Target, the DUF4168 domain-containing protein of a Flavobacteriales bacterium: MFKTRIVPLLAATFLSLGGLQAQERVEPVQDTPEMREKALARTEAVGTTVGGLNAEQEEKVMDMYMQVERHLAAIAERMSHQPEADRNADMKHVYASVDAFEQRQLNEILTEGQLDQWKAALGQQE

Starting design, an 86-residue minibinder: SPLASFLEMMGNPVKSVVEENNDAELAAVLASIMEEAQKGAEKSVEELMAQGLSEEEAVDKVQKEIIDAIFDALANHRKKERKRKQ

Predicted starting complex, target first:
């Protein structure tokens, strides 16, 4: 029973006390116009489905979809180093995760009536 | 925090994998990764910032380590499954 891969990753982070982990980095994952367009389209789709969002709800839904886009971008970098079959298998779980995260976040943002409309529309799609 | 949102979203792939594979060893490995990430990610960001990284750089680096750990575990699982089916 060896869990060494997990422990060394976090232990290596602690063990890096003796020096810099990296030189000046280029930059973190950056928001792109394409990411914003996708997030906006999904936000507008939520609004249409539930009969409108107020300004606070719209901001929160947009922020949630931007978080999704940022996390997907980070995951995509890791996926680019995998064989296609493995990438497809892993992305299935990632997309299921995105759906679950979206559901939980909308549960927090939408009113009960809006959430009922969202869930009803989701069931009609599959 | 950006780490909290990230960890919440990554917890769902773990659940999806566990439900599909019905493999207790894989489930235990992934649970261990998520537990270590939950306990250690903020401290790791602080340590990286102490080494001179910006907060954004440190968060990105920690997120990347967690992503790699999760998907390396899945890759190892697939490798084991291929050997057992031969």
């Amino acid at each position: 029973m060896f869990k060494t891969r997990i422990v060394p990753l976090l232990a290596a982070t602690f063990l890096s006390l003796g020096g810099l982990q990296a030189q000046e980095r280029v930059e973190p994952v950056q928001d792109t116009p394409e990411m914003r367009e996708k997030a906006l389209a999904r936000t507008e789709a939520v609004g249409t489905t539930v009969g409108g969002l107020n300004a606070e709800q719209e901001e929160k839904v947009m922020d949630m979809y931007m978080q999704v886009e940022r996390h997907l971008a980070a995951i995509a970098e890791r996926m680019s180093h995998q064989p296609e079959a493995d990438r497809n298998a892993d992305m299935k779980h990632v997309y299921a995760s995105v759906d679950a995260f979206e559901q939980r976040q909308l549960n927090e943002i939408l009113t009960e009536g809006q959430l009922d409309q969202w869930k009803a529309a989701l069931g009609q799609q599959e | 925090s950006p780490l909290a949102s990230f960890l919440e979203m990554m917890g769902n792939p773990v659940k999806s994998v566990v439900e599909e594979n019905n493999d207790a060893e894989l489930a235990a490995v992934l649970a261990s990764i998520m537990e270590e990430a939950q306990k250690g990610a903020e401290k790791s960001v602080e340590e990286l910032m102490a080494q001179g990284l910006s907060e954004e750089e440190a968060v990105d680096k920690v997120q990347k380590e967690i992503i790699d750990a999760i998907f390396d575990a899945l890759a190892n699982h697939r490798k084991k499954e291929r050997k057992r089916k031969q």

The site is a largely helical surface. Helix 1 of the starting binder lies along target His71 and the stretch from Lys92 to Arg104. Helix 3 meets target Ile75, Arg78 and Met79, and reaches Gln21 and Pro28 in a loop region. All structures and outcomes here are computational predictions, and none has been measured. Replacements are made in the binder and judged against the parent sequence, the best design so far.

## Trial 1

Pro13 to Ala with Ser16 to Tyr, both in helix 1, is a probable improvement in predicted binding. Pro13 packs against target His93 and Ser97, which alanine only grazes. Tyr16 gives up serine's hydrogen bond to target His93 but lies across His93, Ala96 and Ser97. Broader aromatic packing or a more regular helix could explain the gain. Both replacements enter the parent sequence.

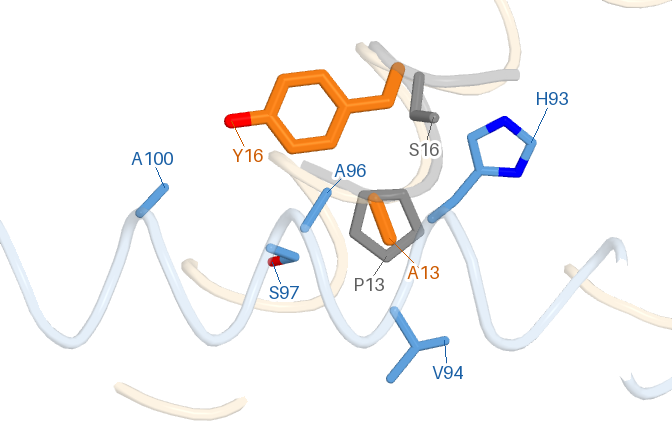
Ser16 to Tyr and Pro13 to Ala near target His93, Ala96 and Ser97, with the old binder overlaid on the new pose (old side chains gray, new orange, target blue). Throughout, dashed lines are the polar contacts of just the one model drawn; the description keeps to bonds found in a majority of the models.

## Trial 2

Against the parent sequence, the variant with Val17 to Thr and Glu36 to Asp ties on predicted affinity. In helix 1, threonine keeps valine's packing on target His93 and adds a hydrogen bond. In helix 2, the shorter acid still meets target Leu15. Neither is kept.

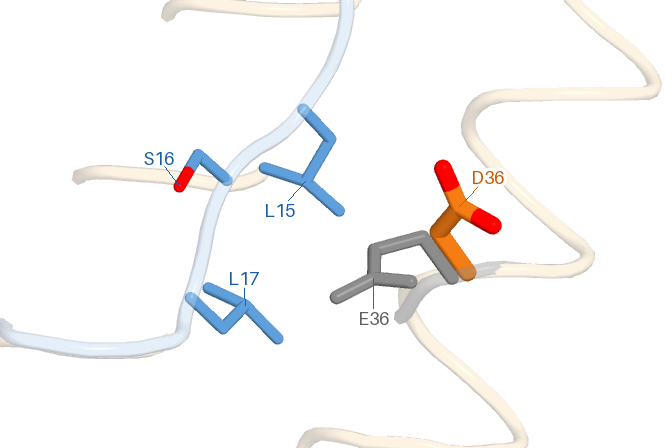
Glu36 to Asp near target Leu15, Ser16 and Leu17.

## Trial 3

Computationally, the binder carrying Asn12 to Asp and Val29 to Arg binds comparably to the parent sequence. Asp12 (helix 1) stays against target Ser97 and forms a salt bridge with target Arg104. Arg29 (helix 2) loses valine's faint contacts, and binder Met10 leaves target Ile75, possibly offsetting the new charge pair. The parent sequence stands.

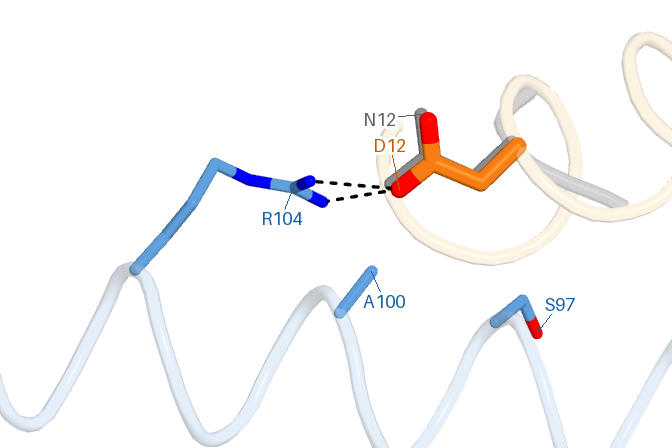
Asn12 to Asp near target Ser97, Ala100 and Arg104.

## Trial 4

Asn12 to His with Ala73 to Ile is a probable wash in the model. The histidine ring extends helix 1 packing from target Ser97 to Ala100 and Phe101, while binder Met9 loses Phe101. In helix 3, position 73 trades target Thr13 for Phe14. Packing seems mainly redistributed, and neither replacement is retained.

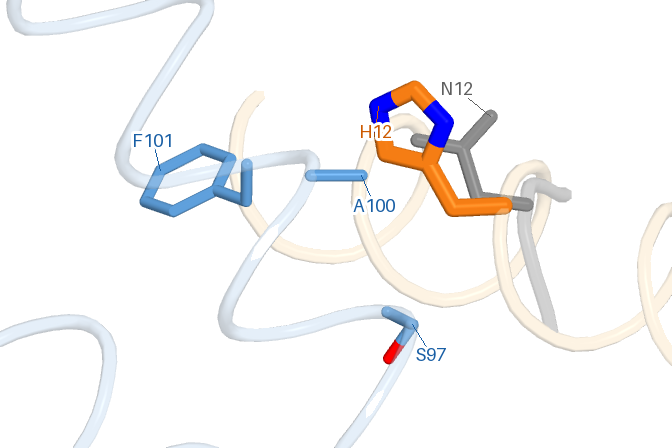
Asn12 to His near target Ser97, Ala100 and Phe101.

## Trial 5

The variant with Gln38 to Gly and Gln51 to Lys, both in helix 2, matches the parent sequence in predicted affinity. Position 38 has no steady contact either way. Lysine loses the glutamine amide's hydrogen bonds to the backbone of target Leu20 and Ala22. The pose shifts, and helix 2 loses contacts with target Leu15, Leu17 and Leu20. The contacts do not explain the tie, and both replacements are dropped.

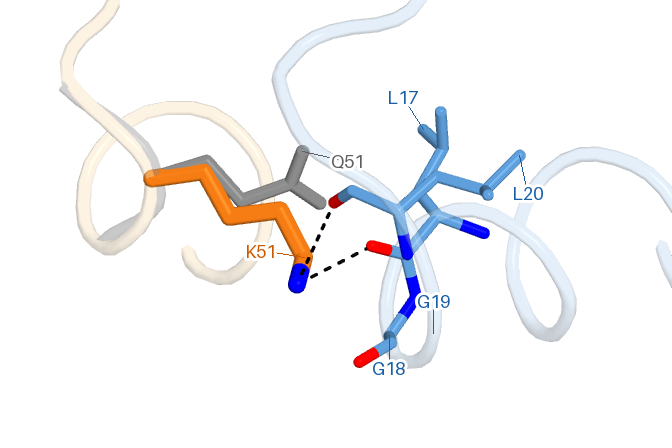
Gln51 to Lys near target Leu17 to Leu20, with the old binder overlaid on the new pose.

## Trial 6

With Ser1 to Gln and Glu57 to Gln, the binder is computed to bind much like the parent sequence. The terminal residue only brushes target Gln67 in either form. Neutralizing position 57 (helix 3) removes a salt bridge with target Arg25 but preserves packing on Pro28. The pose shifts, shedding the same leucine contacts, which suggests that they contribute little. Neither is kept.

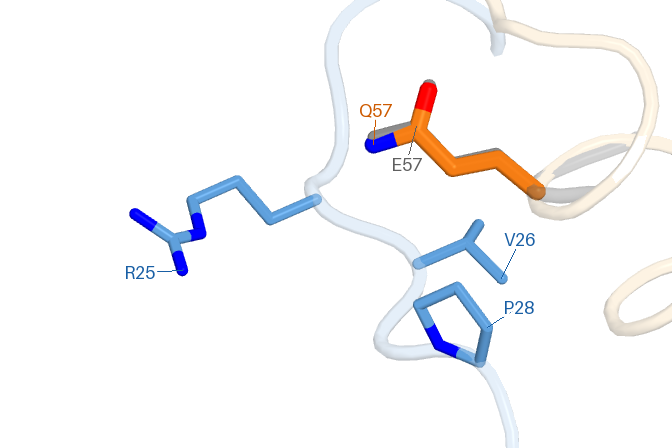
Glu57 to Gln near target Arg25, Val26 and Pro28.

## Trial 7

Glu25 to Asp with Ile33 to Val, both in helix 2, probably leaves predicted binding unchanged. Neither acid steadily touches the target, and valine, though smaller, still supplies a branched nonpolar surface for target Leu15. The parent sequence stands.

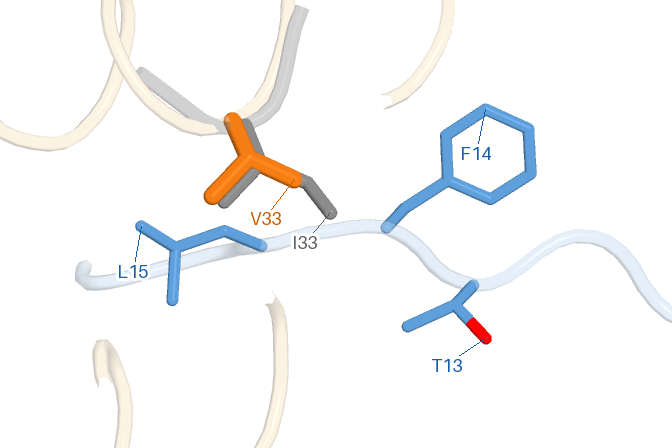
Ile33 to Val near target Thr13, Phe14 and Leu15.

## Trial 8

The variant with Glu20 to Asp and Lys83 to Arg ties on modelled affinity. Asp20 (helix 1) preserves the salt bridge to target Lys92 and the hydrogen bond to His93, and also packs on that ring, so either acid appears to reach. Position 83 (helix 3) stays clear of the target. Neither is adopted.

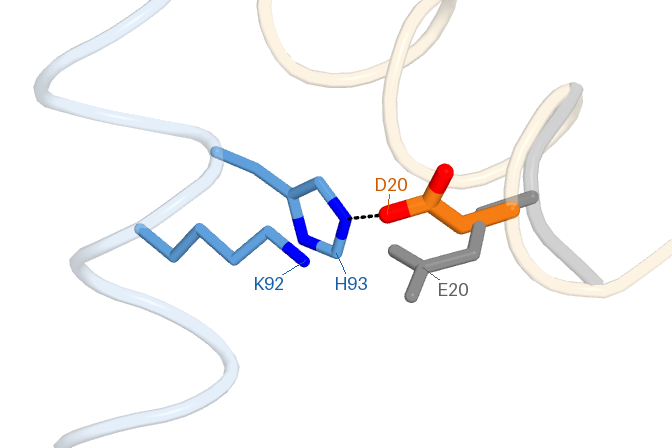
Glu20 to Asp near target Lys92 and His93.

## Trial 9

Computationally, the binder carrying Val17 to Gln and Lys61 to Phe performs on a par with the parent sequence. Gln17 (helix 1) remains on target His93 and adds a hydrogen bond to Asp90. Phe61 (helix 3) cannot make lysine's hydrogen bond to the target Glu24 backbone, but spreads from Val26 onto Thr13 and Phe14. The pose shifts and binder Ile33 and Ser44 lose contacts, so gains and losses may cancel. Both replacements are dropped.

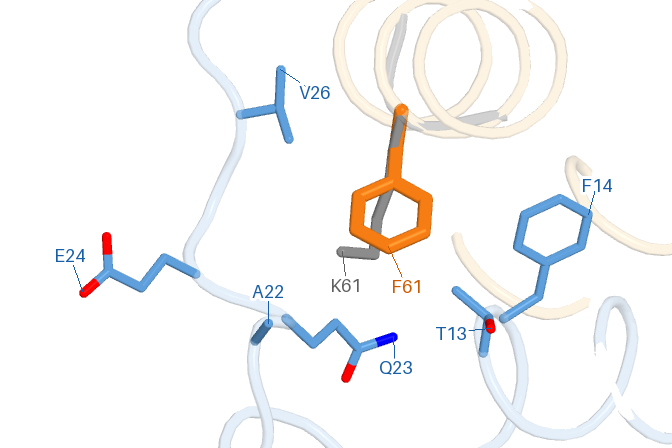
Lys61 to Phe near target Thr13, Phe14, Glu24 and Val26, with the old binder overlaid on the new pose.

## Trial 10

Val29 to Gln with Leu53 to Met is a likely wash for predicted binding. Where valine (helix 2) grazes target Thr13, glutamine packs against it and hydrogen-bonds to its backbone. Met53, in the loop before helix 3, reproduces leucine's packing on target Ala22 and Arg25. The added contact brings no evident benefit, and neither is kept.

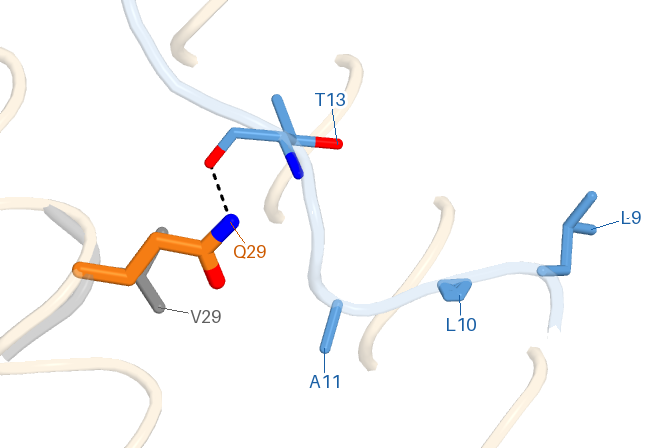
Val29 to Gln near target Leu10 and Thr13.

## Trial 11

The variant with Gly40 to Tyr and Gln51 to Ile, both in helix 2, draws level with the parent sequence on predicted affinity. Glycine lightly touches target Leu17, whereas tyrosine finds no steady partner. Isoleucine has no amide to bond with the backbone of target Leu20 and Ala22, and disengages. The pose shifts and the leucine contacts lapse, again without apparent cost. The parent sequence stands.

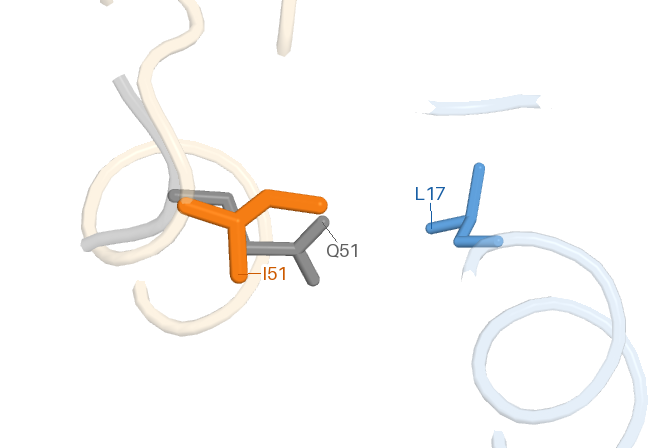
Gln51 to Ile near target Leu17, with the old binder overlaid on the new pose.

## Trial 12

Modelled binding with Ala69 to Thr and Leu74 to Met, both in helix 3, is comparable to that of the parent sequence. Threonine packs on target Leu15 as alanine does, and methionine, like leucine, only skims target Asp90. Both positions seem to tolerate these modest changes, which are not retained.

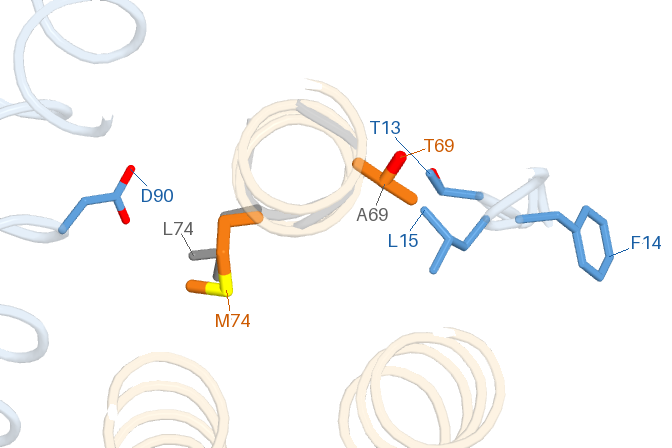
Ala69 to Thr and Leu74 to Met near target Leu15 and Asp90.

## Trial 13

Pro2 to Val with Arg82 to Trp probably makes no difference to predicted binding. Position 2 (helix 1) scarcely meets target His71 either way. Trp82 (helix 3) loses arginine's marginal contact with target Asp86. Both positions appear peripheral, and neither replacement is kept.

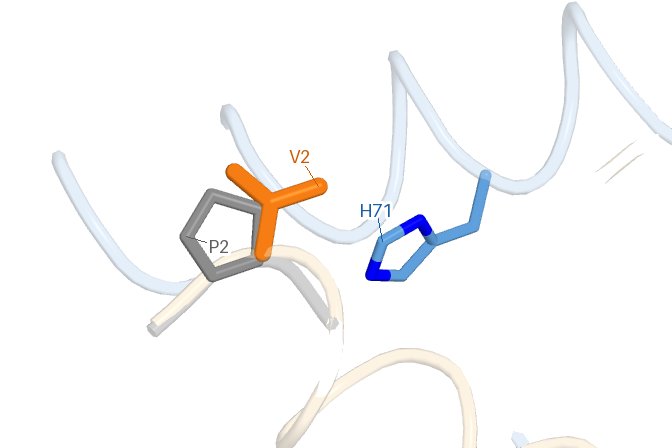
Pro2 to Val near target His71.

## Trial 14

Against the parent sequence, the variant with Leu53 to Met and Phe71 to Pro loses on predicted affinity. Met53, in the loop, keeps target Ala22 but not Arg25. Phe71 (helix 3) packs against target Ile75, Arg78, Met79 and Asp90, with a backbone hydrogen bond to Arg78, whereas proline retains only packing on Arg78. Helix 1 also loses hydrogen bonds to target Gln67 and His71.

Neither replacement is tested alone. Met53 is tolerated in trial 10, so suspicion falls on proline, which removes a large ring and may distort the helix. Both are rejected.

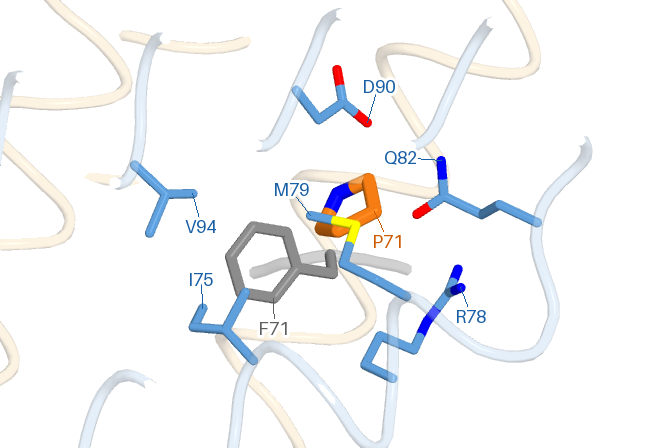
Phe71 to Pro near target Ile75, Arg78, Met79 and Asp90.

## Trial 15

Computationally, the binder carrying Leu53 to Ile and Lys61 to Phe binds about as well as the parent sequence. Ile53 loses the loop's packing on target Ala22 and Arg25. Phe61 keeps target Val26 but lacks the hydrogen bond to Glu24. The pose shifts and helix 2 again releases the target leucines, consistent with an adaptable region. Neither is adopted.

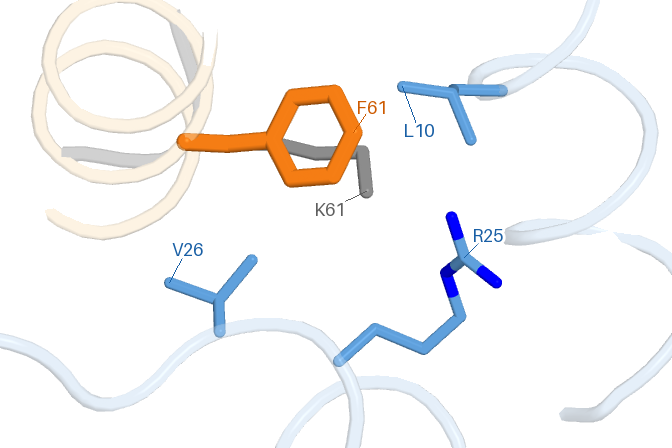
Lys61 to Phe near target Leu10, Arg25 and Val26, with the old binder overlaid on the new pose.

## Trial 16

Glu57 to Phe with Ile66 to Lys, both in helix 3, is a probable wash in predicted binding. Phe57 forfeits the salt bridge to target Arg25 and packs on Glu27 as well as Pro28. Charged Lys66 abandons isoleucine's contact with target Leu15, and helix 2 loses its leucine contacts. New salt bridges, from binder Asp60 to target Arg25 and binder Lys64 to target Glu24, may compensate. The parent sequence stands.

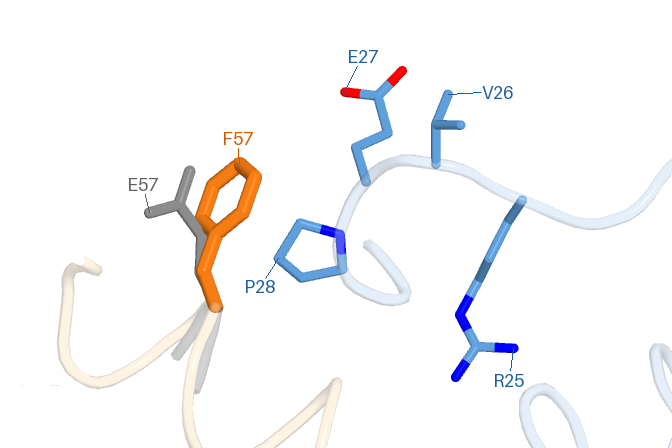
Glu57 to Phe near target Arg25, Glu27 and Pro28.

## Trial 17

Against the parent sequence, the variant with Gly40 to Asn and Asp60 to Ala wins on predicted affinity. Asn40 (helix 2) packs on target Leu17, which glycine only grazes, and nearby binder Glu36 gains a hydrogen bond to that leucine's backbone. Ala60 (helix 3) gives up aspartate's hydrogen bond to the target Val29 backbone but packs on Val26 as well as Pro28.

A methyl group may suit this nonpolar patch better than a charge, and both replacements could steady their helices. Their contributions cannot be separated, and both enter the parent sequence.

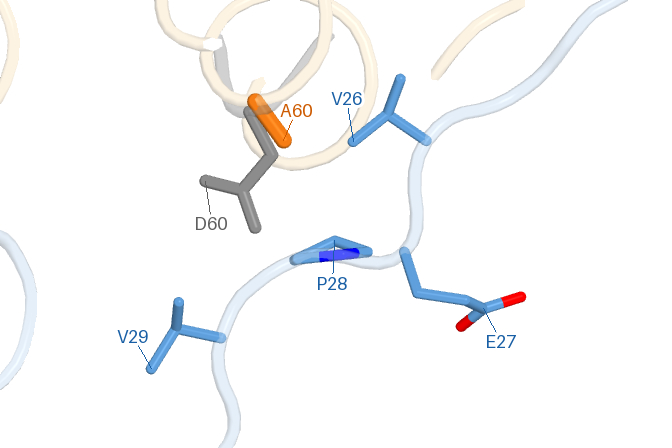
Asp60 to Ala near target Val26, Pro28 and Val29.

## Trial 18

Computationally, the binder carrying Phe6 to Ala and Ala24 to Pro binds comparably to the updated parent sequence. Ala6 (helix 1) loses phenylalanine's packing and backbone hydrogen bond with target His71. Position 24 (helix 2) has no steady contact in either form. Binder Asn40 also leaves target Leu17, while new helix 1 contacts with target Gln67, Val68 and Ser97 may make up for the losses. Neither is kept.

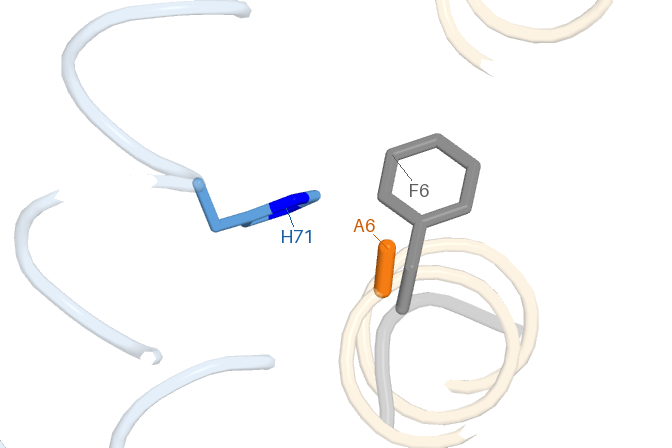
Phe6 to Ala near target His71.

## Final design

The best design comes from trial 17: SPLASFLEMMGNAVKYVVEENNDAELAAVLASIMEEAQKNAEKSVEELMAQGLSEEEAVAKVQKEIIDAIFDALANHRKKERKRKQ

It carries Pro13 to Ala, Ser16 to Tyr, Gly40 to Asn and Asp60 to Ala. It is predicted to bind far better than the starting design, with a confidently modelled interface.

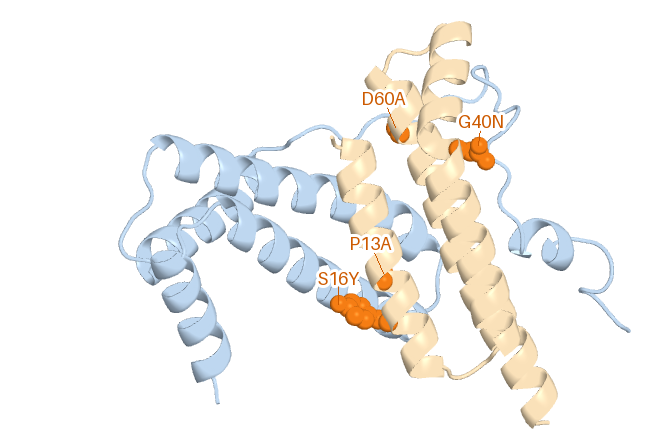
The final complex, with the target pale blue, the binder pale orange and side chains that differ from the start as orange spheres.

## What the predictions favor

On helix 1, the predictions favor Ala13 together with aromatic Tyr16 over target His93, Ala96 and Ser97. Nonpolar binder Met9 lies against target His71 and Val98, while acids at binder positions 8 and 20 pair with target Arg104 and Lys92.

On helix 3, the favored designs keep hydrophobic Ile67 and Phe71 against the patch spanning target Ile75 to Met79. Binder Asp68 and Asp72 pair with target Arg78, and binder Arg78 with target Asp86 and Asp90. Of these positions, only 71 is varied, and proline there is the clearest thing to avoid.

Along the target's loop, the predictions favor Asn40 beside target Leu17 together with small, uncharged Ala60 against target Val26 and Pro28. Many other loop contacts can be lost without a predicted penalty, and extra hydrogen bonds or salt bridges at the interface's edges do not reliably improve predicted binding.